Interviewer: The target is the gliding motility lipoprotein GldH from Hymenobacteraceae: MRKYFAIWAAALLLLLTSCDPARVYEQNIDLPEGSWQIDNAPVFEFEIQDTTQVYDIYFNVRYNLQYDFYNLYMRHQLLAPDSTQISAKLHEVLLMDAKTGKPLGNGSSDIYDLQALALDNVKFSKQGKYSLKLTQYMRRDPLPHILAVGVRVAKASPKE

The starting minibinder is: GRMKFAFNPPEDDLSEEEREEEEEILRKFYLELADQLDKLGLSDRQMAAILFGGVDALRAKLRQ

The predicted pose of the binder on its target:
Amino acid sequence: MRKYFAIWAAALLLLLTSCDPARVYEQNIDLPEGSWQIDNAPVFEFEIQDTTQVYDIYFNVRYNLQYDFYNLYMRHQLLAPDSTQISAKLHEVLLMDAKTGKPLGNGSSDIYDLQALALDNVKFSKQGKYSLKLTQYMRRDPLPHILAVGVRVAKASPKE
Amino acid sequence: GRMKFAFNPPEDDLSEEEREEEEEILRKFYLELADQLDKLGLSDRQMAAILFGGVDALRAKLRQ
């Protein structure tokens, strides 16, 4: 009995220390009333300490089944700590299967979460606080049925 | 079943194959034009307006 307590205590301790060592930042921002206005562009601020590391940047989207389109266009703007623009790009994220309407994100009923690789192999030239703004570029404003958007920054291996 | 493409295309009599081909052309145009416009320092509303107008014009030409 006492040896099983030590095993369960060790397992619990491992769970408490388990983390994603590659993840540098992940935040999601809820959109008011579950809709995204073009003038309400969430900003995500994250710290970079290791400028020798390569990073991947993911977009997170939480949506519900009533979303009308199979895709979502969004534009990022990435600023350096001195507020100069490093990059900006329009992205297509697929949320539904175009032919069947099945959600491509993870969920089990009405709400689905999708994480899409948006920028791979990013290098940052300076330490400090970066900002990334996400703007919806759909024709519909406000864009309904987008409940939250987010950004994940993770360490990556350089491509061969 | 079929879900809407982001630009709410007008009602049409295109076959499924023709619609898919048009959507791919419009998708490529939208993404590539956005890349070209990035350096102009436009606001999000200005950029979106130009992009939507361009998509509409291209779609009209494709159906002539």

Designer: Every structure and binding outcome here is computed, with no experimental measurement behind it.

Interviewer: After D38E and F52N, how well does this binder bind?

Designer: Probably better than before. In helix 1, Glu38 keeps touching the target's Ala88 but drops the salt bridge to Arg75. In helix 2, Asn52 retains only the target's Arg139, where Phe52 also met Tyr137 and Met138. The binder's Phe7 now reaches Arg139, but the contacts hardly explain the gain. Both swaps enter the parent sequence, the best design so far.

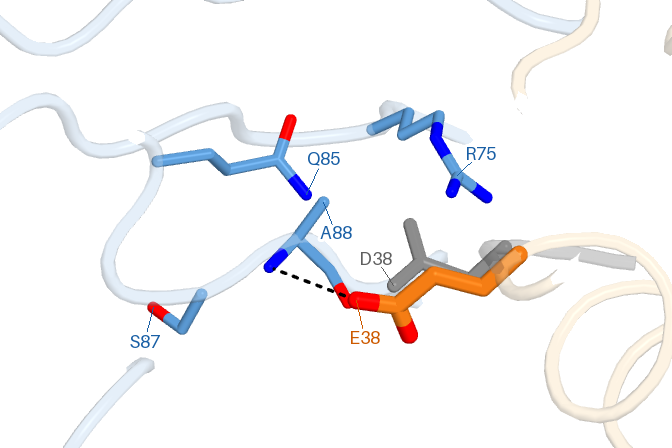
D38E near Arg75 and Ala88, with the old side chain gray, the new one orange and target residues blue. Only one of the repeated predictions is pictured each time, with dashes for its possible hydrogen bonds; the discussion ignores those that don't recur across predictions.

Interviewer: Where does the mutant with A6L and R27H stand against the parent sequence?

Designer: Level with it, by prediction, so neither is kept. In the binder's opening loop, Leu6 gives up a backbone hydrogen bond to the target's Asn71 and rests against Tyr70 and Tyr73. In helix 1, His27 loses arginine's salt bridge to the target's Glu92 and hydrogen-bonds to Tyr73 instead of Tyr70, perhaps compensating.

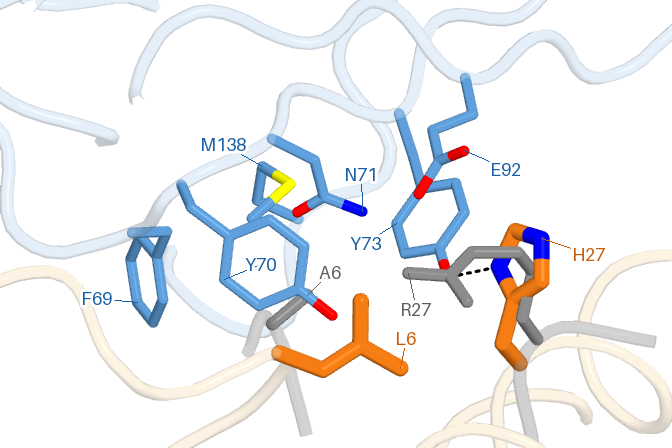
A6L and R27H among the target's Tyr70, Asn71, Tyr73 and Glu92.

Interviewer: With F5L and L31Y, would the binder lose grip?

Designer: Yes, its predicted grip loosens, and both are dropped. Tyr31 in helix 1 adds a hydrogen bond to the backbone of the target's Glu92, but Leu5 loses touch with the target's Asn71. The loop also sheds backbone bonds to Ala98 and Asn71 of GldH, which may outweigh the addition.

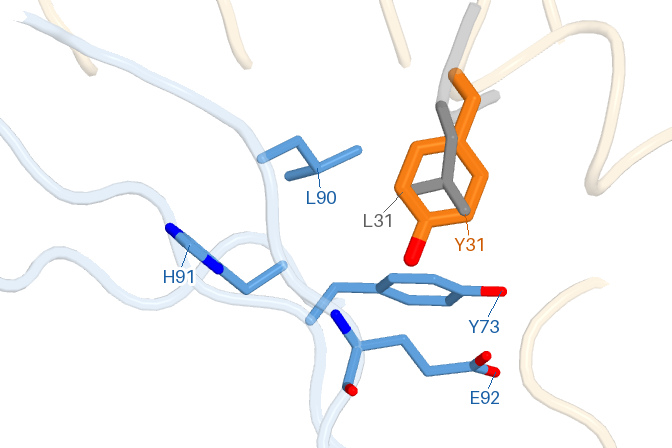
L31Y beside the target's Tyr73, Leu90 and Glu92.

Interviewer: What would you expect F5L and Y30W to do to binding strength?

Designer: Probably weaken it greatly, so the parent sequence stays. Trp30 in helix 1 lacks the hydroxyl that could bond to the backbone of the target's Tyr137. Leu5 only grazes the target, and the loop loses backbone bonds to Ala98, Tyr70 and Asn71. Both F5L mutants loosen this loop, suggesting the aromatic ring helps seat it, though neither isolates the swap.

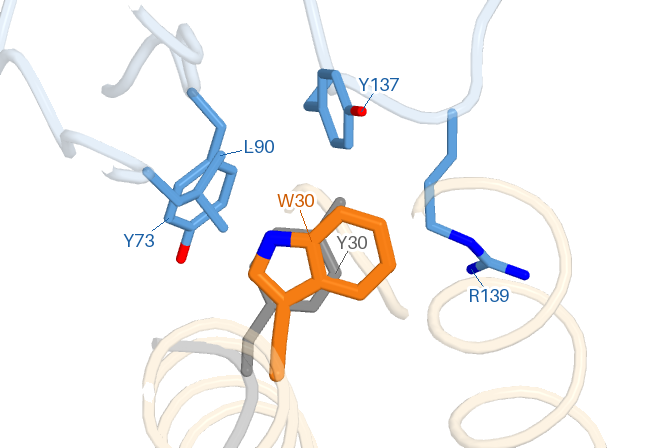
Y30W among the target's Tyr73, Leu90 and Tyr137.

Interviewer: Does A48M weaken the interaction?

Designer: No, the modelled interaction tightens. Ala48 in helix 2 scarcely reaches the target's Tyr137, whereas methionine lies against both Tyr137 and Ile38. The binder's Arg45 gains contact with Ile38 too. A long, flexible, nonpolar side chain seems to fill space that alanine leaves open. A48M joins the parent sequence.

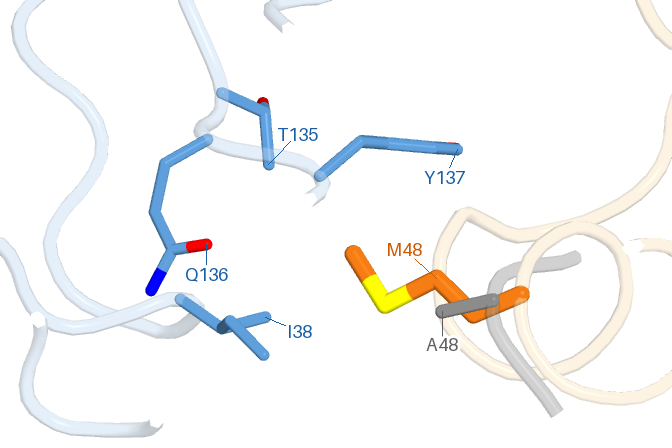
A48M near the target's Ile38 and Tyr137.

Interviewer: How well does it bind after M3Y?

Designer: Probably about as well as before, so Met3 stays. Tyrosine gives up the target's Phe69, Tyr70 and Met96, and lies against Thr100 and Gly101. The backbone bond to Ala98 survives, so the loop may tolerate a different side chain here.

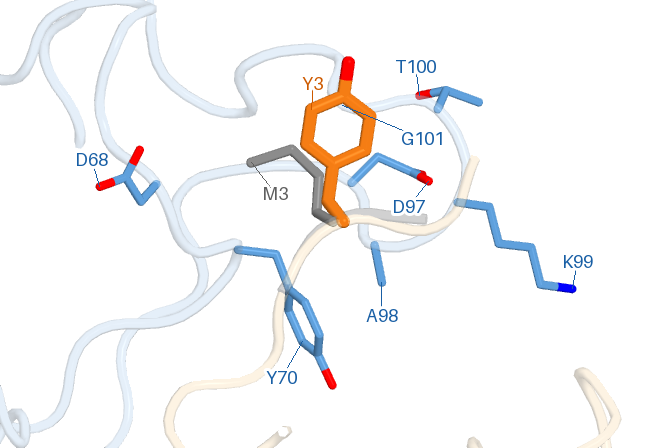
M3Y near the target's Ala98, Thr100 and Gly101.

Interviewer: Where do E23L and R45K put the binder relative to the parent sequence?

Designer: Behind it in the prediction, and neither is kept. Leu23 in helix 1 cannot make glutamate's hydrogen bond to the target's Tyr70. Lys45 in helix 2 stays positive, yet loses the salt bridges to the target's Asp39 and Asp141 and the contact with Ile38. Arginine's broad tip may bridge two acids better, although either swap could be responsible.

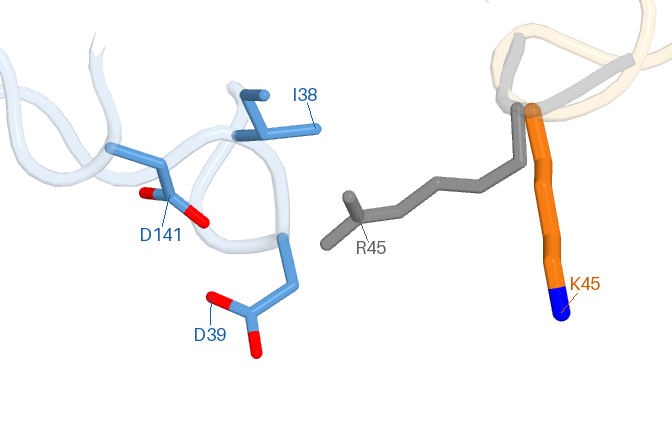
R45K near the target's Ile38, Asp39 and Asp141.

Interviewer: Would a mutant carrying D44L and N52Q lose grip?

Designer: Yes, its grip is expected to loosen sharply, so both are discarded. Asp44 in helix 2 forms a salt bridge with the target's Arg75 and hydrogen bonds with Thr135 and Tyr137. Leucine fits there but can make none of these bonds. Gln52 gains a hydrogen bond to the target's Arg139, making the lost aspartate the likelier cause.

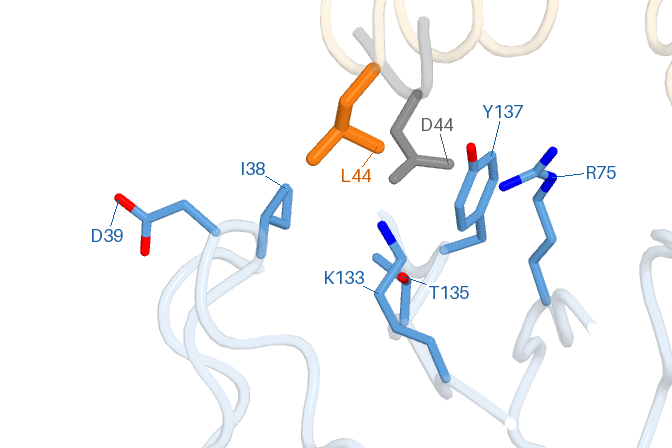
D44L among the target's Arg75, Thr135 and Tyr137.

Interviewer: What should D44M and M47F do to binding, if anything?

Designer: Probably weaken it severely, and neither carries forward. The mutant has no reliably predicted placement on GldH, so its contacts cannot be read. It removes Asp44's polar bonds and puts a rigid ring where the neighbouring Met47 lies against the target's Arg75 and Tyr137. Either could disrupt the fit.

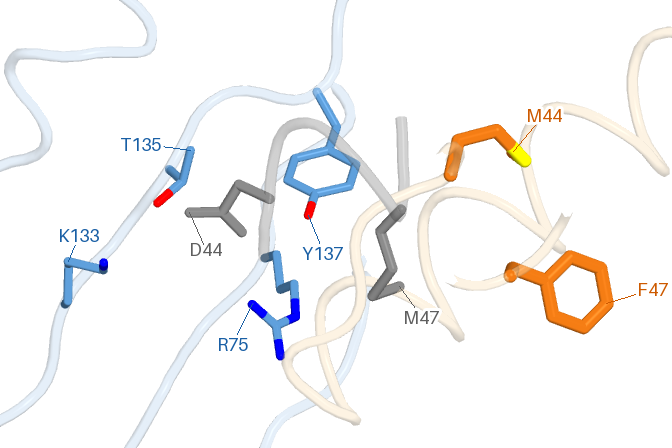
D44M and M47F laid onto the earlier design's pose, near the target's Arg75 and Tyr137.

Interviewer: Do F5Y and Y30I weaken the interaction?

Designer: No, the predicted interaction is essentially unaffected, and the parent sequence stands. Tyr5 keeps the ring's contacts and adds a hydrogen bond to the target's Tyr73. The smaller Ile30 touches Tyr73 but loses the target's Leu90 and the bond to Tyr137. The swaps might offset each other, or both might matter little.

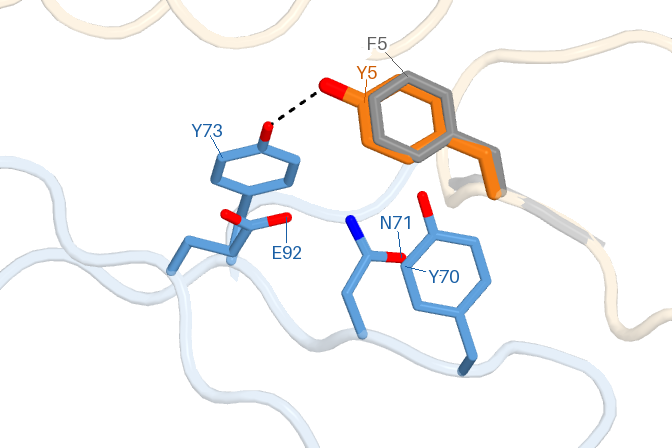
F5Y beside the target's Tyr70, Asn71 and Tyr73.

Interviewer: After E16A and Y30L, how well does it bind?

Designer: Probably much as before, so neither is adopted. Glu16 in helix 1 only brushes the target's Lys99, leaving little to lose. Leu30, like isoleucine, retains just the target's Tyr73. Tyr30's hydrogen bond therefore looks dispensable, and the earlier tryptophan mutant more likely suffers from bulk or from F5L.

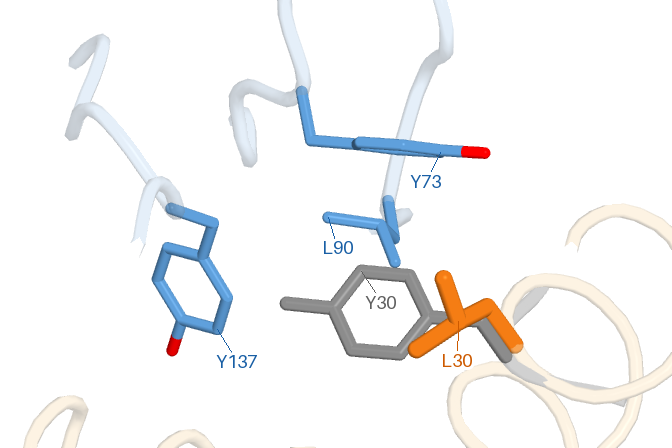
Y30L near the target's Tyr73, Leu90 and Tyr137.

Interviewer: Where does the N52D mutant stand?

Designer: Level with the parent sequence, as modelled, so Asn52 remains. Aspartate adds a salt bridge to the target's Arg139, which the binder's Asp56 already pairs with. A second acid may add little once the cost of shedding its water is paid.

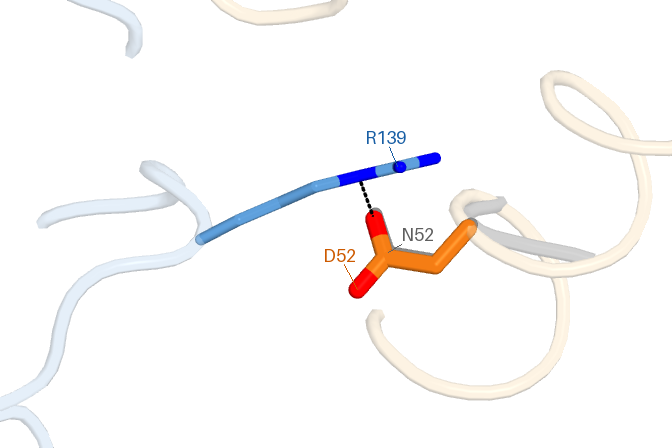
N52D beside the target's Arg139.

Interviewer: Would M47N cost the binder its grip?

Designer: No, its predicted grip stays the same, and Met47 is retained. The shorter, polar asparagine loses the target's Arg75 but hydrogen-bonds to Tyr137, while the binder's Met48 gains contact with the target's Met138. It looks like an even trade.

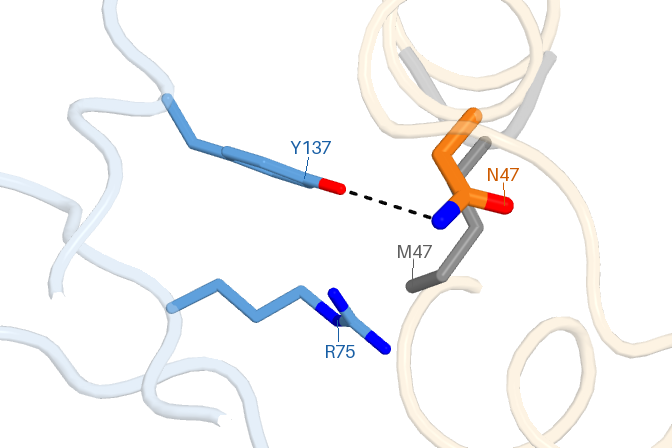
M47N near the target's Arg75 and Tyr137.

Interviewer: What do you expect E20I to do to binding strength?

Designer: Probably nothing, and it is left out. Isoleucine in helix 1 removes the salt bridge to the target's Lys99, and the binder's loop loses backbone bonds to Ala98 and Tyr70. Small gains elsewhere, such as the binder's Arg27 meeting the target's Tyr73, may compensate, but the contacts don't fully explain it.

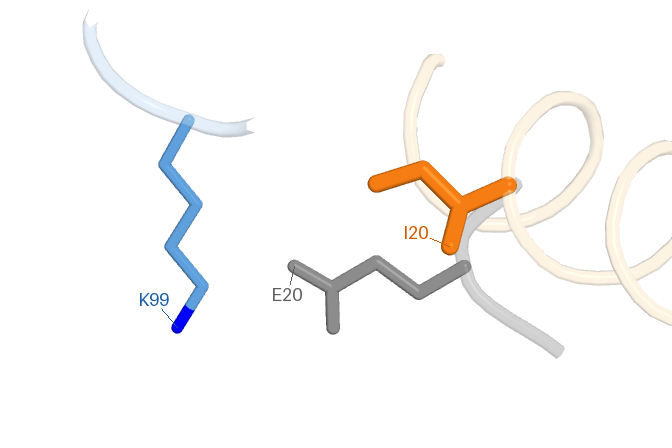
E20I near the target's Lys99.

Interviewer: Does F5Y alone weaken the interaction?

Designer: No, the computed interaction is about the same, so Phe5 stays. The hydroxyl again bonds to the target's Tyr73, while the ring keeps Tyr70 and Asn71. Since this brings no clear gain, the earlier Y30I probably has little cost to offset.

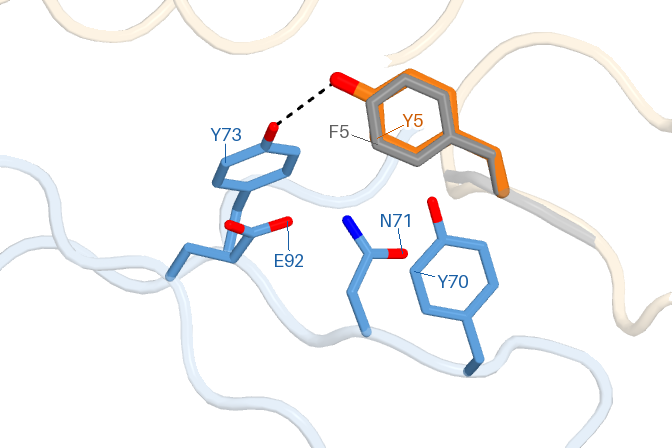
F5Y alone, with the target's Tyr70, Asn71 and Tyr73.

Interviewer: How well does it bind after K4M and R27L?

Designer: Probably far less well, so both are dropped. Leu27 still touches the target's Glu92, but without arginine's salt bridge or its hydrogen bond to Tyr70. In the loop, Met4 picks up the target's Asp68, yet backbone bonds to Tyr70, Ala98 and Asn71 disappear. The mutant with histidine at 27 holds level, so polarity there may matter more than charge, though K4M could share the blame.

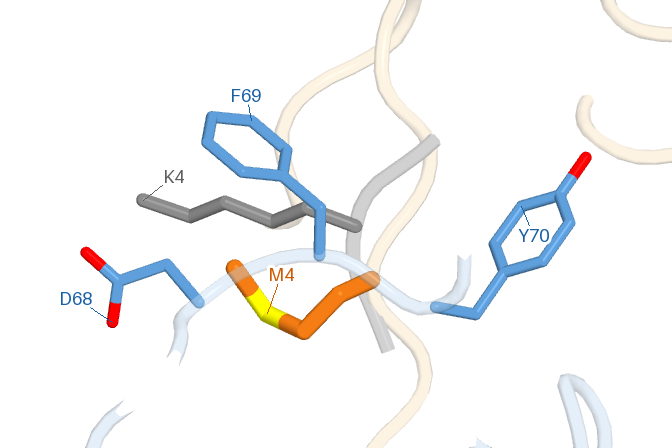
K4M near the target's Asp68, Phe69 and Tyr70.

Interviewer: Where does the mutant with R27F and D44R stand?

Designer: Far behind the parent sequence in the prediction, with no dependable bound arrangement, so neither is kept. Phenylalanine cannot supply Arg27's polar bonds, and Arg44 would bring a positive charge toward the target's Arg75 and Lys133. Repulsion is plausible, but the two effects cannot be separated.

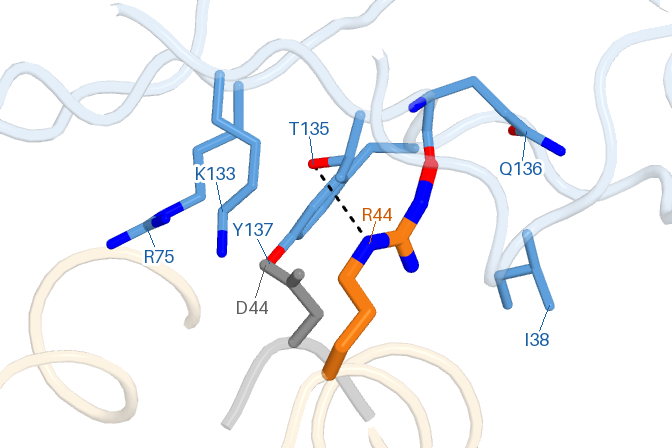
D44R near the target's Arg75, Lys133 and Tyr137.

Interviewer: Which design comes out best overall?

Designer: The one carrying D38E, F52N and A48M, predicted to bind better than the start. Its interface is confidently modelled and includes a salt bridge from Glu38 to the target's Arg75, absent when that swap first appears.

Its sequence is: GRMKFAFNPPEDDLSEEEREEEEEILRKFYLELADQLEKLGLSDRQMMAILNGGVDALRAKLRQ

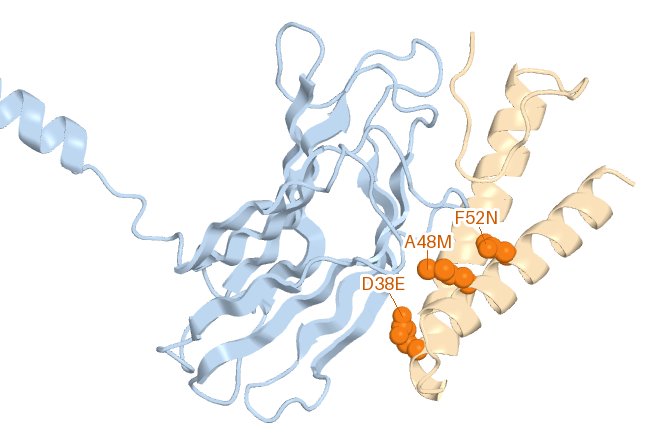
The final complex, with the target pale blue, the binder pale orange and the changed side chains as orange spheres.

Interviewer: What does this target want from a binder?

Designer: The predictions favor methionine at binder position 48, covering the target's Ile38 and Tyr137; this is the only gain traced to a single swap. Glu38 and Asn52 help as a pair. The predictions also favor keeping a polar framework: Asp44 facing the target's Arg75, Thr135 and Tyr137, Arg45 facing Asp39 and Asp141, and Glu23 and a polar residue at 27 near Tyr70 and Glu92. The opening loop does well with an aromatic ring at 5 and its backbone bonded to the target, although it can spare some of those bonds.

Binder positions 3, 16, 20, 30, 47 and 52 tolerate some change, and extra polar bonds at 5 or 52 bring no predicted benefit. Avoid nonpolar or positive residues at 44, nonpolar ones at 27, and leucine at 5. Every mutant carrying these is predicted to bind worse, though each also contains a second swap.